# Reading an antibody interface with a restriction alleviation protein

Our target is a restriction alleviation protein, with this sequence: MVEMDNLKPCPFCGGEVAIAEGGYRQTRWMYVTRGNKENRCNCYVIMESKTYNFDSSEKDKEKIKADLIEAWNKRIYKS

Our starting binder is an antibody Fv, with heavy and light variable domains: VH: QVQLVQSGAEVKKPGSSVKVSCKASGGTFRNFMIHWVRQAPGQGLEWIGRIIQFNDTTNYNQKFKGRATITADKSTSTAYMELSSLRSEDTAVYYCARHNYYTTKEDEYWGQGTLVTVSS VL: QIQLTQSPSSLSASVGDRVTITCSASSSLSGLYWYQQKPGKAPKAWIYYTSTLASGVPSRFSGSGSGTDYTLTISSLQPEDFATYYCQQYYNDLVTFGGGTKVEIK

The predicted pose of the binder on its target:
């Protein structure tokens, strides 16, 4: 798991989250999940990126990761 | 080690349905993708479809859409494949295969197979 | 949907022979997978990503290819290699198997 700059904590429990990678054959996706630190999130919330190929360019992977971080950080909560 | 144990052989009449089970044992049943593959006697491998357990999403070979239904039960660590409107050409050994959805490592386990015989 | 054509469908060979099996795809692939299956047993993953041997696969096996044309080669056939070999691909969330190549003792 990799911790990224500007990745906000879990909006439900405030715990640390990180981005990891899943795959099947040549298809890959990134996902936000619990981190590795002492204060890690204990919710079972997962947010997935769109898919990409395992040999996609680093530029393409960086954009997909940035879009995932943006989506995860978006807070539309009303009390 | 993870083991996949499938339900026993079945003999069915044309027009009926069969539901084959695939239970994980000897390990933790988490975050997986289950594929179903069949093999008619003397024939090759044919992919039926798969389920992603986390969100219950399925995808099917177009040949089996409308007849095949793949489900999973997290509480019993069991996946199911149901095939309806059986014909004699559905006689085959049916296999389940497991892949961990949340890793990039190639990690694949197969069940022992279930013989389904469709005869009049 | 991508179709995979294996050749030959069967072959007879002697221990020590060099064996080559081909798999042709209807469209260009980013990689191909191979399975070995013995009678009465589930298939076993044999070669990943065209050329990467699965754990425990002997070094006499090799895979190669690109685009639409792929091969599995056994450099010196052994008694335990008599089996059926299937190519497999994954594209657009669909899995396709080739028709298989049965390797028999001569």
């Amino acid at each position: 798991m990799v911790e990224m700059d500007n990745l906000k904590p879990c909006p439900f429990c405030g715990g640390e989250v990180a981005i990891a990678e899943g795959g099947y054959r040549q298809t890959r996706w990134m996902y936000v999940t619990r981190g590795n630190k002492e204060n890690r999130c204990n919710c079972y919330v997962i947010m997935e990126s769109k898919t990409y190929n395992f040999d996609s360019s680093e530029k393409d992977k960086e954009k997909i990761k940035a879009d995932l971080i943006e989506a995860w950080n978006k807070r539309i909560y009303k009390s | 080690q993870v083991q996949l144990v499938q339900s026993g052989a079945e003999v069915k009449k044309p027009g009926s349905s069969v539901k084959v089970s695939c239970k994980a044992s000897g390990g933790t049943f988490r975050n997986f993708m289950i594929h179903w593959v069949r093999q008619a006697p003397g024939q090759g491998l044919e992919w039926i479809g798969r389920i992603i357990q986390f969100n219950d999403t399925t995808n099917y070979n177009q040949k089996f859409k409308g007849r095949a239904t793949i489900t999973a039960d997290k509480s019993t660590s069991t996946a199911y494949m149901e095939l309806s409107s059986l014909r004699s050409e559905d006689t085959a050994v049916y296999y389940c295969a497991r892949h961990n959805y949340y890793t990039t490592k190639e990690d694949e386990y197969w069940g022992q197979g279930t013989l389904v015989t469709v005869s009049s | 949907q991508i179709q995979l054509t294996q050749s030959p469908s069967s072959l007879s060979a002697s221990v020590g022979d060099r064996v080559t099996i081909t798999c042709s795809a209807s469209s260009s692939l980013s990689g191909l997978y191979w399975y070995q299956q013995k009678p009465g047993k589930a298939p076993k993953a044999w070669i990943y990503y065209t050329s990467t041997l699965a754990s425990g696969v002997p070094s006499r096996f090799s895979g190669s290819g690109s685009g639409t044309d792929y091969t599995l080669t056994i450099s010196s056939l052994q008694p335990e290699d008599f089996a059926t070999y299937y190519c497999q691909q994954y594209y657009n969330d669909l899995v396709t198997f080739g028709g298989g190549t049965k390797v028999e003792i001569k």

Let's get oriented. The site centers on target residues E21 through Y31, two stretches of strand joined by a loop at R25 and Q26, with I46, E48, N53 and F54 nearby. Heavy CDR-H3 lies along the strands and forms salt bridges to target R25, while light-chain tyrosines gather around that same arginine.

Numbering runs sequentially along each chain and follows no antibody scheme. Every structure and binding change you'll meet is a model's prediction, not an observation.

## Step 1: light Y33R

We begin in CDR-L1, where light Y33 rests against target R25 and hydrogen-bonds to Q26. With arginine in its place, predicted affinity decreases sharply, so we keep the tyrosine.

The variant cannot be placed reliably on the target. Plausibly, it suffers both from losing the ring and from bringing a positive charge beside target R25.

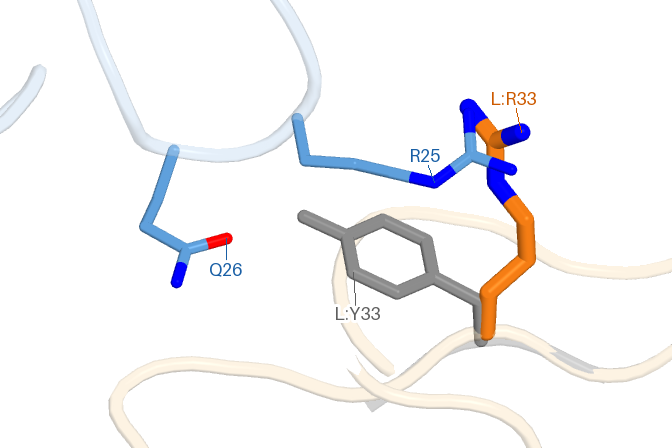
Light Y33R, overlaid on the earlier design's pose, with the old side chain gray, the new one orange, and target R25 and Q26 blue. The close-ups each come from a single predicted structure, whose polar contacts are dashed; some don't hold up in repeat predictions, and the text doesn't count them.

## Step 2: heavy F54Y

Over in CDR-H2, heavy F54 touches target I46, and this mutation adds a hydroxyl to its ring. Predicted affinity hardly moves, and the starting design stands.

The tyrosine still meets target I46, while heavy Y101 loses its packing and hydrogen bond with target E48. In this setting, the hydroxyl seems to offer no net benefit.

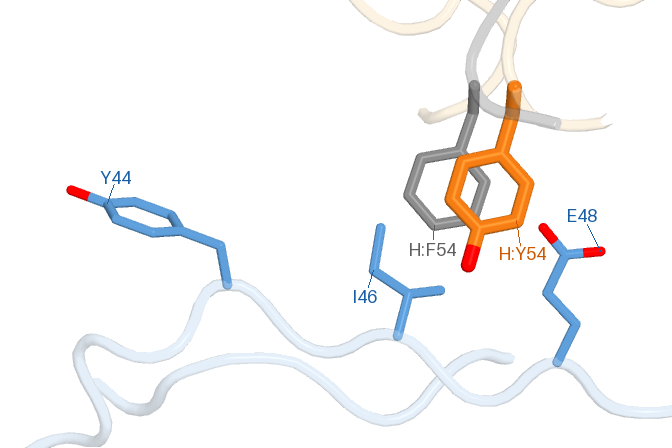
Heavy F54Y with target Y44, I46 and E48.

## Step 3: heavy Y102Q

Heavy Y102, in CDR-H3, lies against target Y31 and I46. Its backbone hydrogen-bonds to Y31, and its side chain to target E48. What happens with glutamine? The two designs are about level in silico, and we stay with the start.

Glutamine preserves the interactions with target Y31 but gives up I46 and E48. Perhaps those lost contacts came with an offsetting cost, such as stripping water from the hydroxyl.

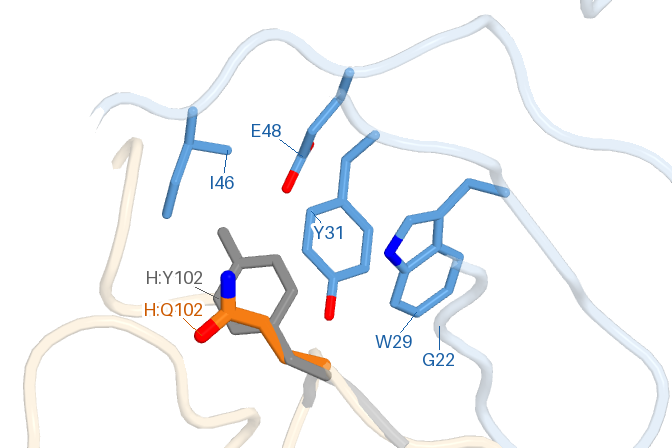
Heavy Y102Q among target W29, Y31, I46 and E48.

## Step 4: heavy T104Y

Further along the loop, heavy T104 nestles against target E21, G22 and R28. Tyrosine here is computed to be strongly unfavorable, and we leave it behind.

No dependable bound arrangement emerges, so we can only infer the cause. Threonine sits close to the target strand, where a large ring probably has no room.

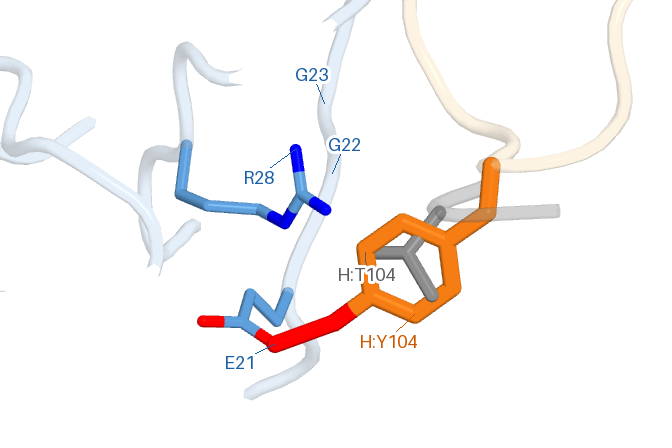
Heavy T104Y beside target E21, G22, G23 and R28.

## Step 5: heavy Y102F

Back to heavy Y102, with its ring on target Y31 and I46 and its hydroxyl bonded to E48. Phenylalanine removes only that hydroxyl. This variant outperforms the start in silico and becomes the best design so far.

The ring packing and backbone bond survive, and heavy F54 now touches target E48. A hydrogen bond must repay the cost of taking its partners out of water, and the hydroxyl's may not have. That would fit glutamine too, which shed a useful ring along with a costly hydroxyl.

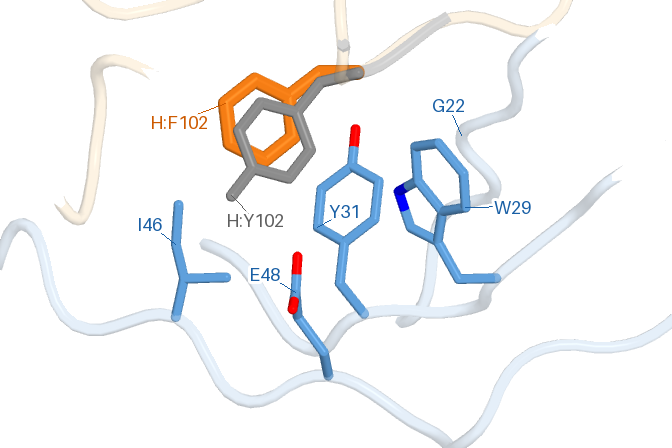
Heavy Y102F with target W29, Y31, I46 and E48.

## Step 6: light S30G

In our current design, light S30 of CDR-L1 hydrogen-bonds to target N53. Glycine takes its side chain away. The mutation is computed to be neutral and isn't carried forward.

Glycine makes no lasting contact with the target, which suggests that water can replace the serine's bond at little cost.

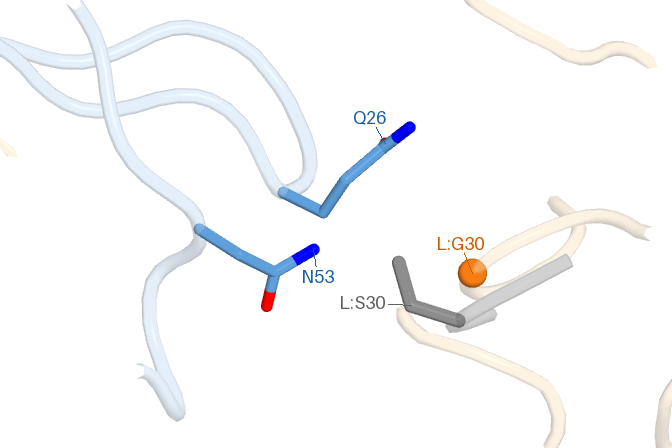
Light S30G near target Q26 and N53.

## Step 7: light Q88W

Now to CDR-L3, where light Q88 hydrogen-bonds to target R25. The tryptophan variant is inferior by the score, so glutamine stays.

Tryptophan presses against target Y24 and R25, but the hydrogen bond is gone. Glutamine's oxygen can accept a bond from arginine, and added bulk is apparently a poor substitute.

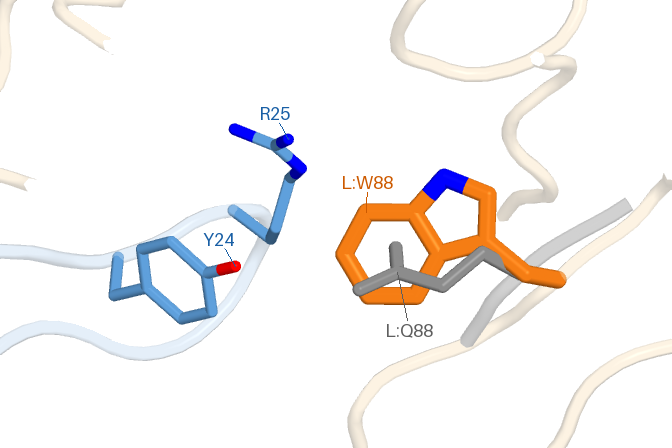
Light Q88W with target Y24 and R25.

## Step 8: light Y90V

In the same loop, light Y90 contacts target Y24, R25 and T27, and its backbone bonds to Q26. Shrink it to valine, and predicted affinity is essentially unchanged. We retain tyrosine.

Valine keeps that backbone bond and still meets target Y24 and R25. The T27 contact goes, as does heavy F54's contact with target E48. The full ring appears dispensable.

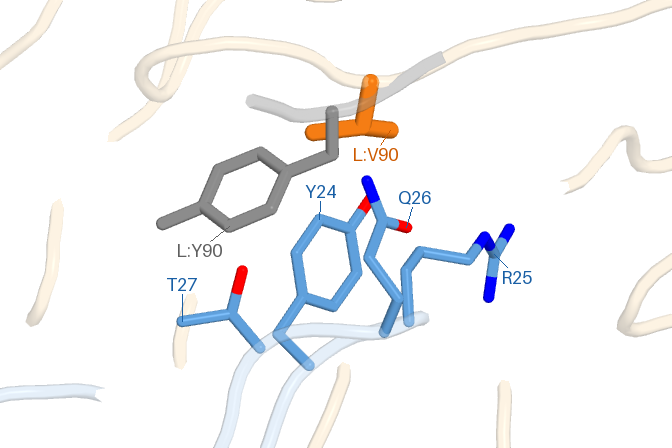
Light Y90V alongside target Y24, R25, Q26 and T27.

## Step 9: light G31A

Light G31, in CDR-L1, has no persistent contact with the target, and alanine adds just a methyl group. Predicted affinity increases, and the mutation joins heavy Y102F in the best design so far.

The alanine only grazes target Q26, which hardly explains the gain. One possibility is that replacing a flexible glycine steadies the loop carrying light Y33.

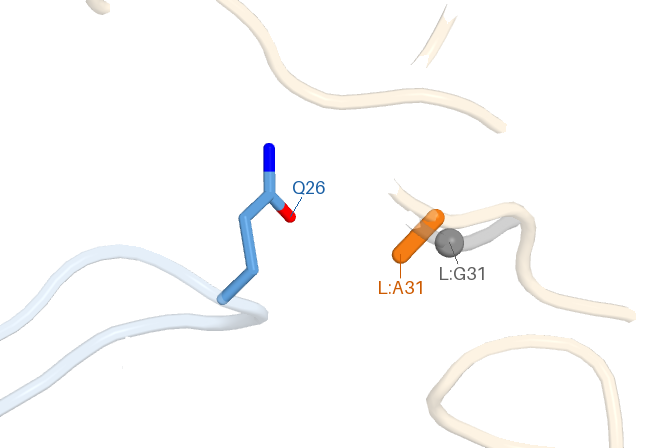
Light G31A next to target Q26.

## Step 10: heavy Y101F

Heavy Y101, in CDR-H3, leans on target W29 and E48 and hydrogen-bonds to that glutamate. With phenylalanine here, the design underperforms in silico, and we set it aside.

The ring still meets target W29, and a backbone bond to G23 appears, but contact with E48 disappears. This hydroxyl seems useful, although removing the one next door helped.

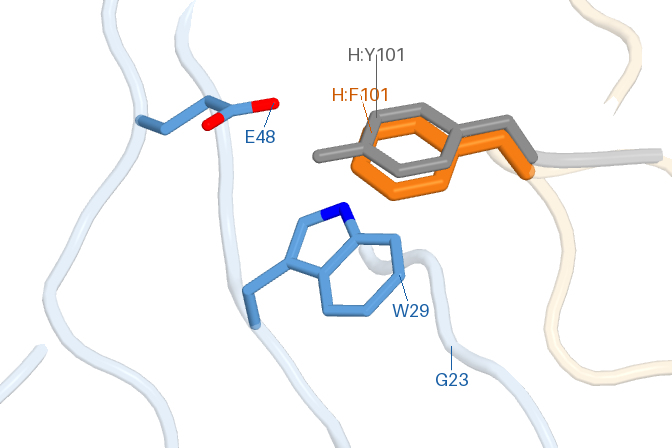
Heavy Y101F with target G23, W29 and E48.

## Step 11: heavy Y101N

Suppose heavy Y101, the partner of target W29 and E48, becomes a small, polar asparagine. That mutation is computed to be unfavorable, and tyrosine remains.

Like phenylalanine, asparagine touches target W29 and pairs with the G23 backbone while missing E48. The position may need both length and a polar tip.

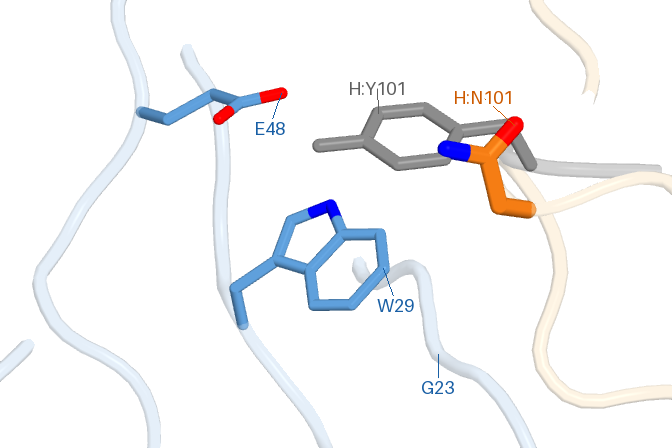
Heavy Y101N near target G23, W29 and E48.

## Step 12: light Y90P

We return to light Y90, which sits against target Y24 and R25 with its backbone bonded to Q26. Proline here is inferior by the score and is dropped.

It touches target Y24, R25 and Q26, and light Y48 gains contact with R25, yet the backbone bond is lost. Valine kept that bond without penalty, so proline's constrained backbone is the likely problem.

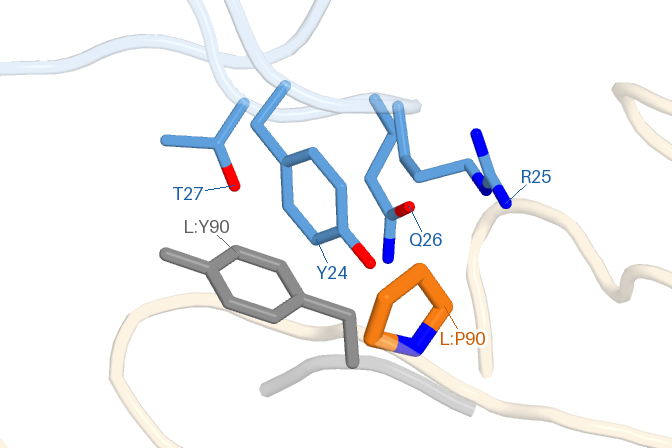
Light Y90P with target Y24, R25, Q26 and T27.

## Step 13: heavy F102N

Heavy F102 covers target Y31 and I46 and bonds to Y31 through its backbone. When it becomes asparagine, predicted affinity decreases steeply. We keep phenylalanine.

Only the packing against target Y31 remains, and heavy T104 slips away from target G22. Glutamine held the backbone bond at this position, so the shorter asparagine may be unsettling the loop as well as removing nonpolar surface.

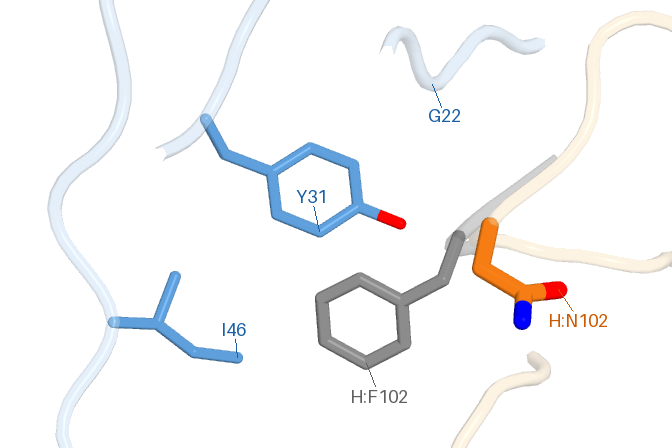
Heavy F102N beside target G22, Y31 and I46.

## Step 14: heavy H99Y

At the base of CDR-H3, heavy H99 touches target Y24 and hydrogen-bonds to the backbone of G23. Tyrosine performs about equally in silico, so histidine stays.

The new ring keeps the contact with target Y24 but lacks the bond. Either that bond contributes little, or the larger ring makes up for it.

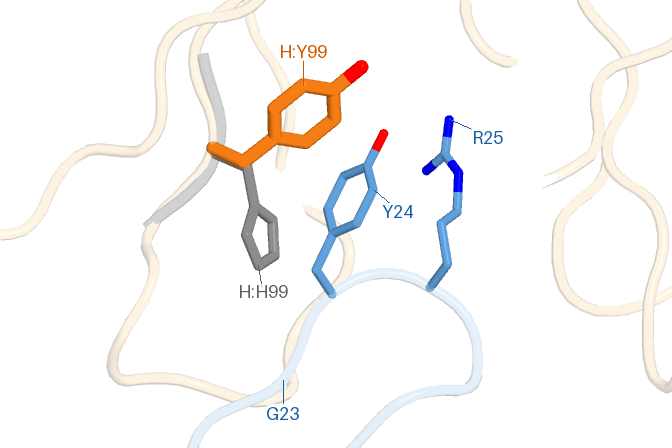
Heavy H99Y with target G23, Y24 and R25.

## Step 15: heavy F54Y

Heavy F54, resting on target I46, again becomes tyrosine, now in a design carrying heavy Y102F + light G31A. The variant is superior by the score and becomes the best design so far.

Heavy Y54 reaches both target I46 and E48. Meanwhile, heavy Y101 releases E48, settles against target G23 and Y24, and pairs with the G23 backbone.

Remember, this mutation was neutral earlier. Perhaps removing the hydroxyl at heavy 102 freed space around target E48, though we haven't separated that from the light-chain mutation. Notice also that heavy Y101's bond to E48 cannot be the whole reason tyrosine is preferred there.

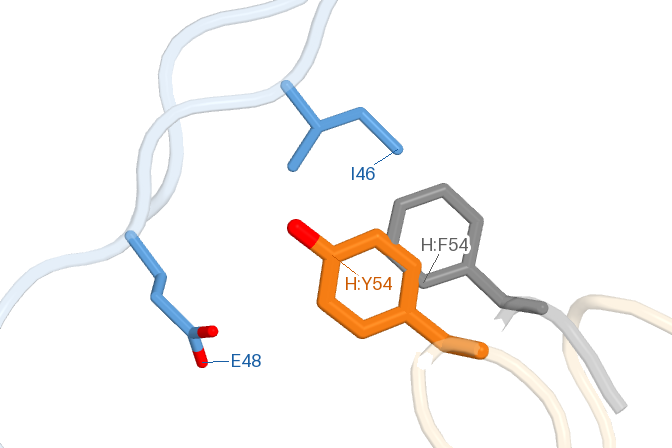
Heavy F54Y with target I46 and E48.

## Step 16: heavy Q53V

Its CDR-H2 neighbor, heavy Q53, makes no sustained contact with the target. Valine leaves predicted affinity about where it was and isn't adopted.

Valine doesn't engage the target either. Heavy Y101 switches back from target G23 and Y24 to E48, suggesting that its two arrangements are similarly acceptable.

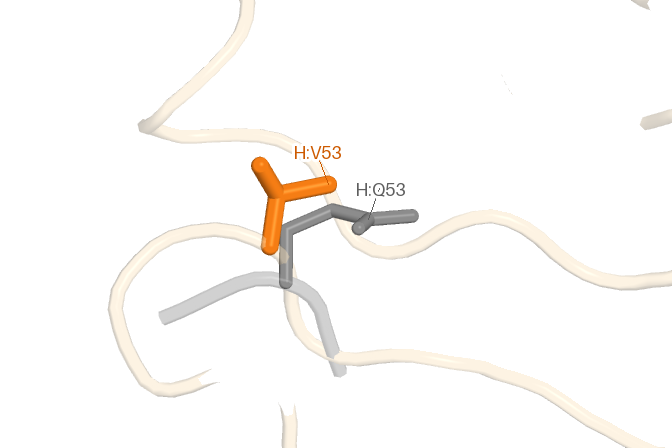
Heavy Q53V, with no target residue near enough to draw.

## Step 17: heavy T57S

Heavy T57, also in CDR-H2, has no regular partner on the target, and serine trims off a methyl group. The mutation is computed to be neutral, so threonine stays.

Serine remains out of contact. Elsewhere, heavy R30 meets target Y44, heavy H35 bonds to target Y24, and heavy Y101 trades target G23 and Y24 for a bond to E48. These shifts apparently balance out.

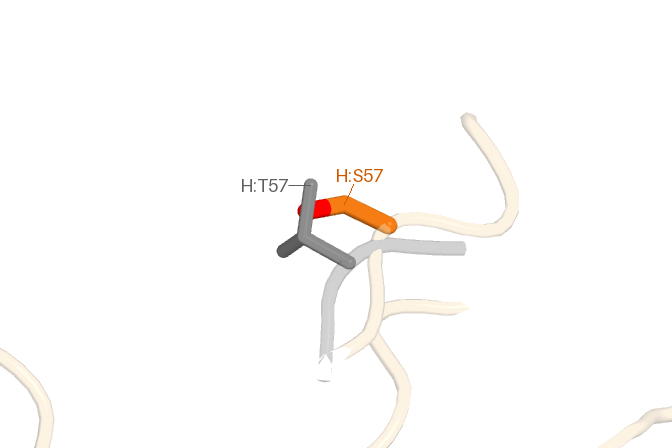
Heavy T57S, with no target residue within drawing distance.

## Step 18: heavy F102M

Heavy F102 now lies against target W29, Y31 and I46, with its backbone bond to Y31 intact. Methionine offers a flexible nonpolar chain instead. It underperforms in silico, and we retain phenylalanine.

Methionine keeps the interactions with target Y31 and I46 but misses W29. Heavy H99 also loses its bond to target G23, and heavy Y101 its packing against G23 and Y24. A rigid ring probably supports this part of the loop better.

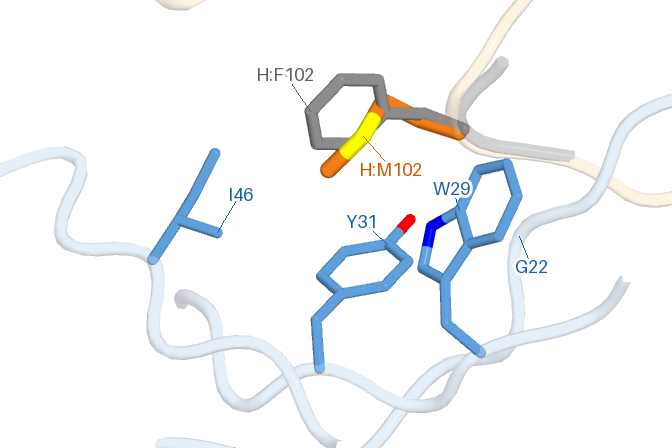
Heavy F102M among target G22, W29, Y31 and I46.

## Heavy F54Y + heavy Y102F + light G31A

The best design overall carries these three mutations: VH: QVQLVQSGAEVKKPGSSVKVSCKASGGTFRNFMIHWVRQAPGQGLEWIGRIIQYNDTTNYNQKFKGRATITADKSTSTAYMELSSLRSEDTAVYYCARHNYFTTKEDEYWGQGTLVTVSS VL: QIQLTQSPSSLSASVGDRVTITCSASSSLSALYWYQQKPGKAPKAWIYYTSTLASGVPSRFSGSGSGTDYTLTISSLQPEDFATYYCQQYYNDLVTFGGGTKVEIK

Together they increase predicted affinity greatly over the start, although the modelled interface is only moderately certain.

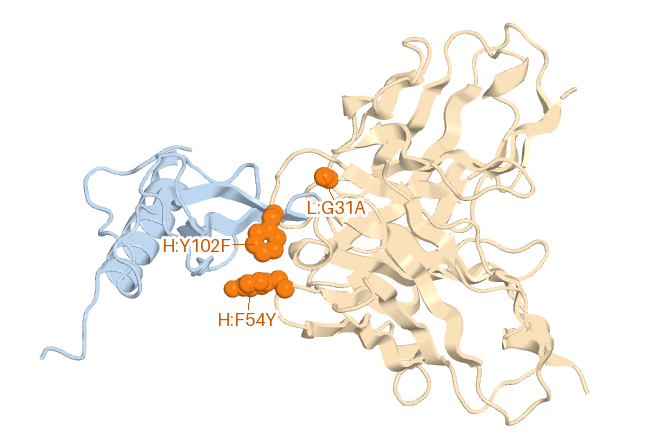
The whole final complex, with the target pale blue, the binder pale orange, and side chains that differ from the start as orange spheres.

So what does this target want? The predictions favor a CDR-H3 that follows its strands closely, with backbone bonds from heavy 101, 102 and 103 to target G23, W29 and Y31. They prefer tyrosine at heavy 101, phenylalanine at 102 and a compact threonine at 104. Tyrosine at heavy 54 and alanine at light 31 each help in designs that already have that phenylalanine.

Around target Y24, the modelled interface uses heavy M33, H35 and H99, with tyrosine tolerated at 99. Target R25 is held by acidic heavy E106 and E108, by light tyrosines 33, 35 and 49, and by light Q88. Of that group around R25, only light 33 and 88 were varied, and both favor the original residue. Light 90 accepts tyrosine or valine, each preserving the backbone bond to target Q26.

The predictions argue against arginine at light 33, bulky rings at heavy 104 or light 88, proline at light 90, phenylalanine or asparagine at heavy 101, and giving up the plain aromatic ring at heavy 102.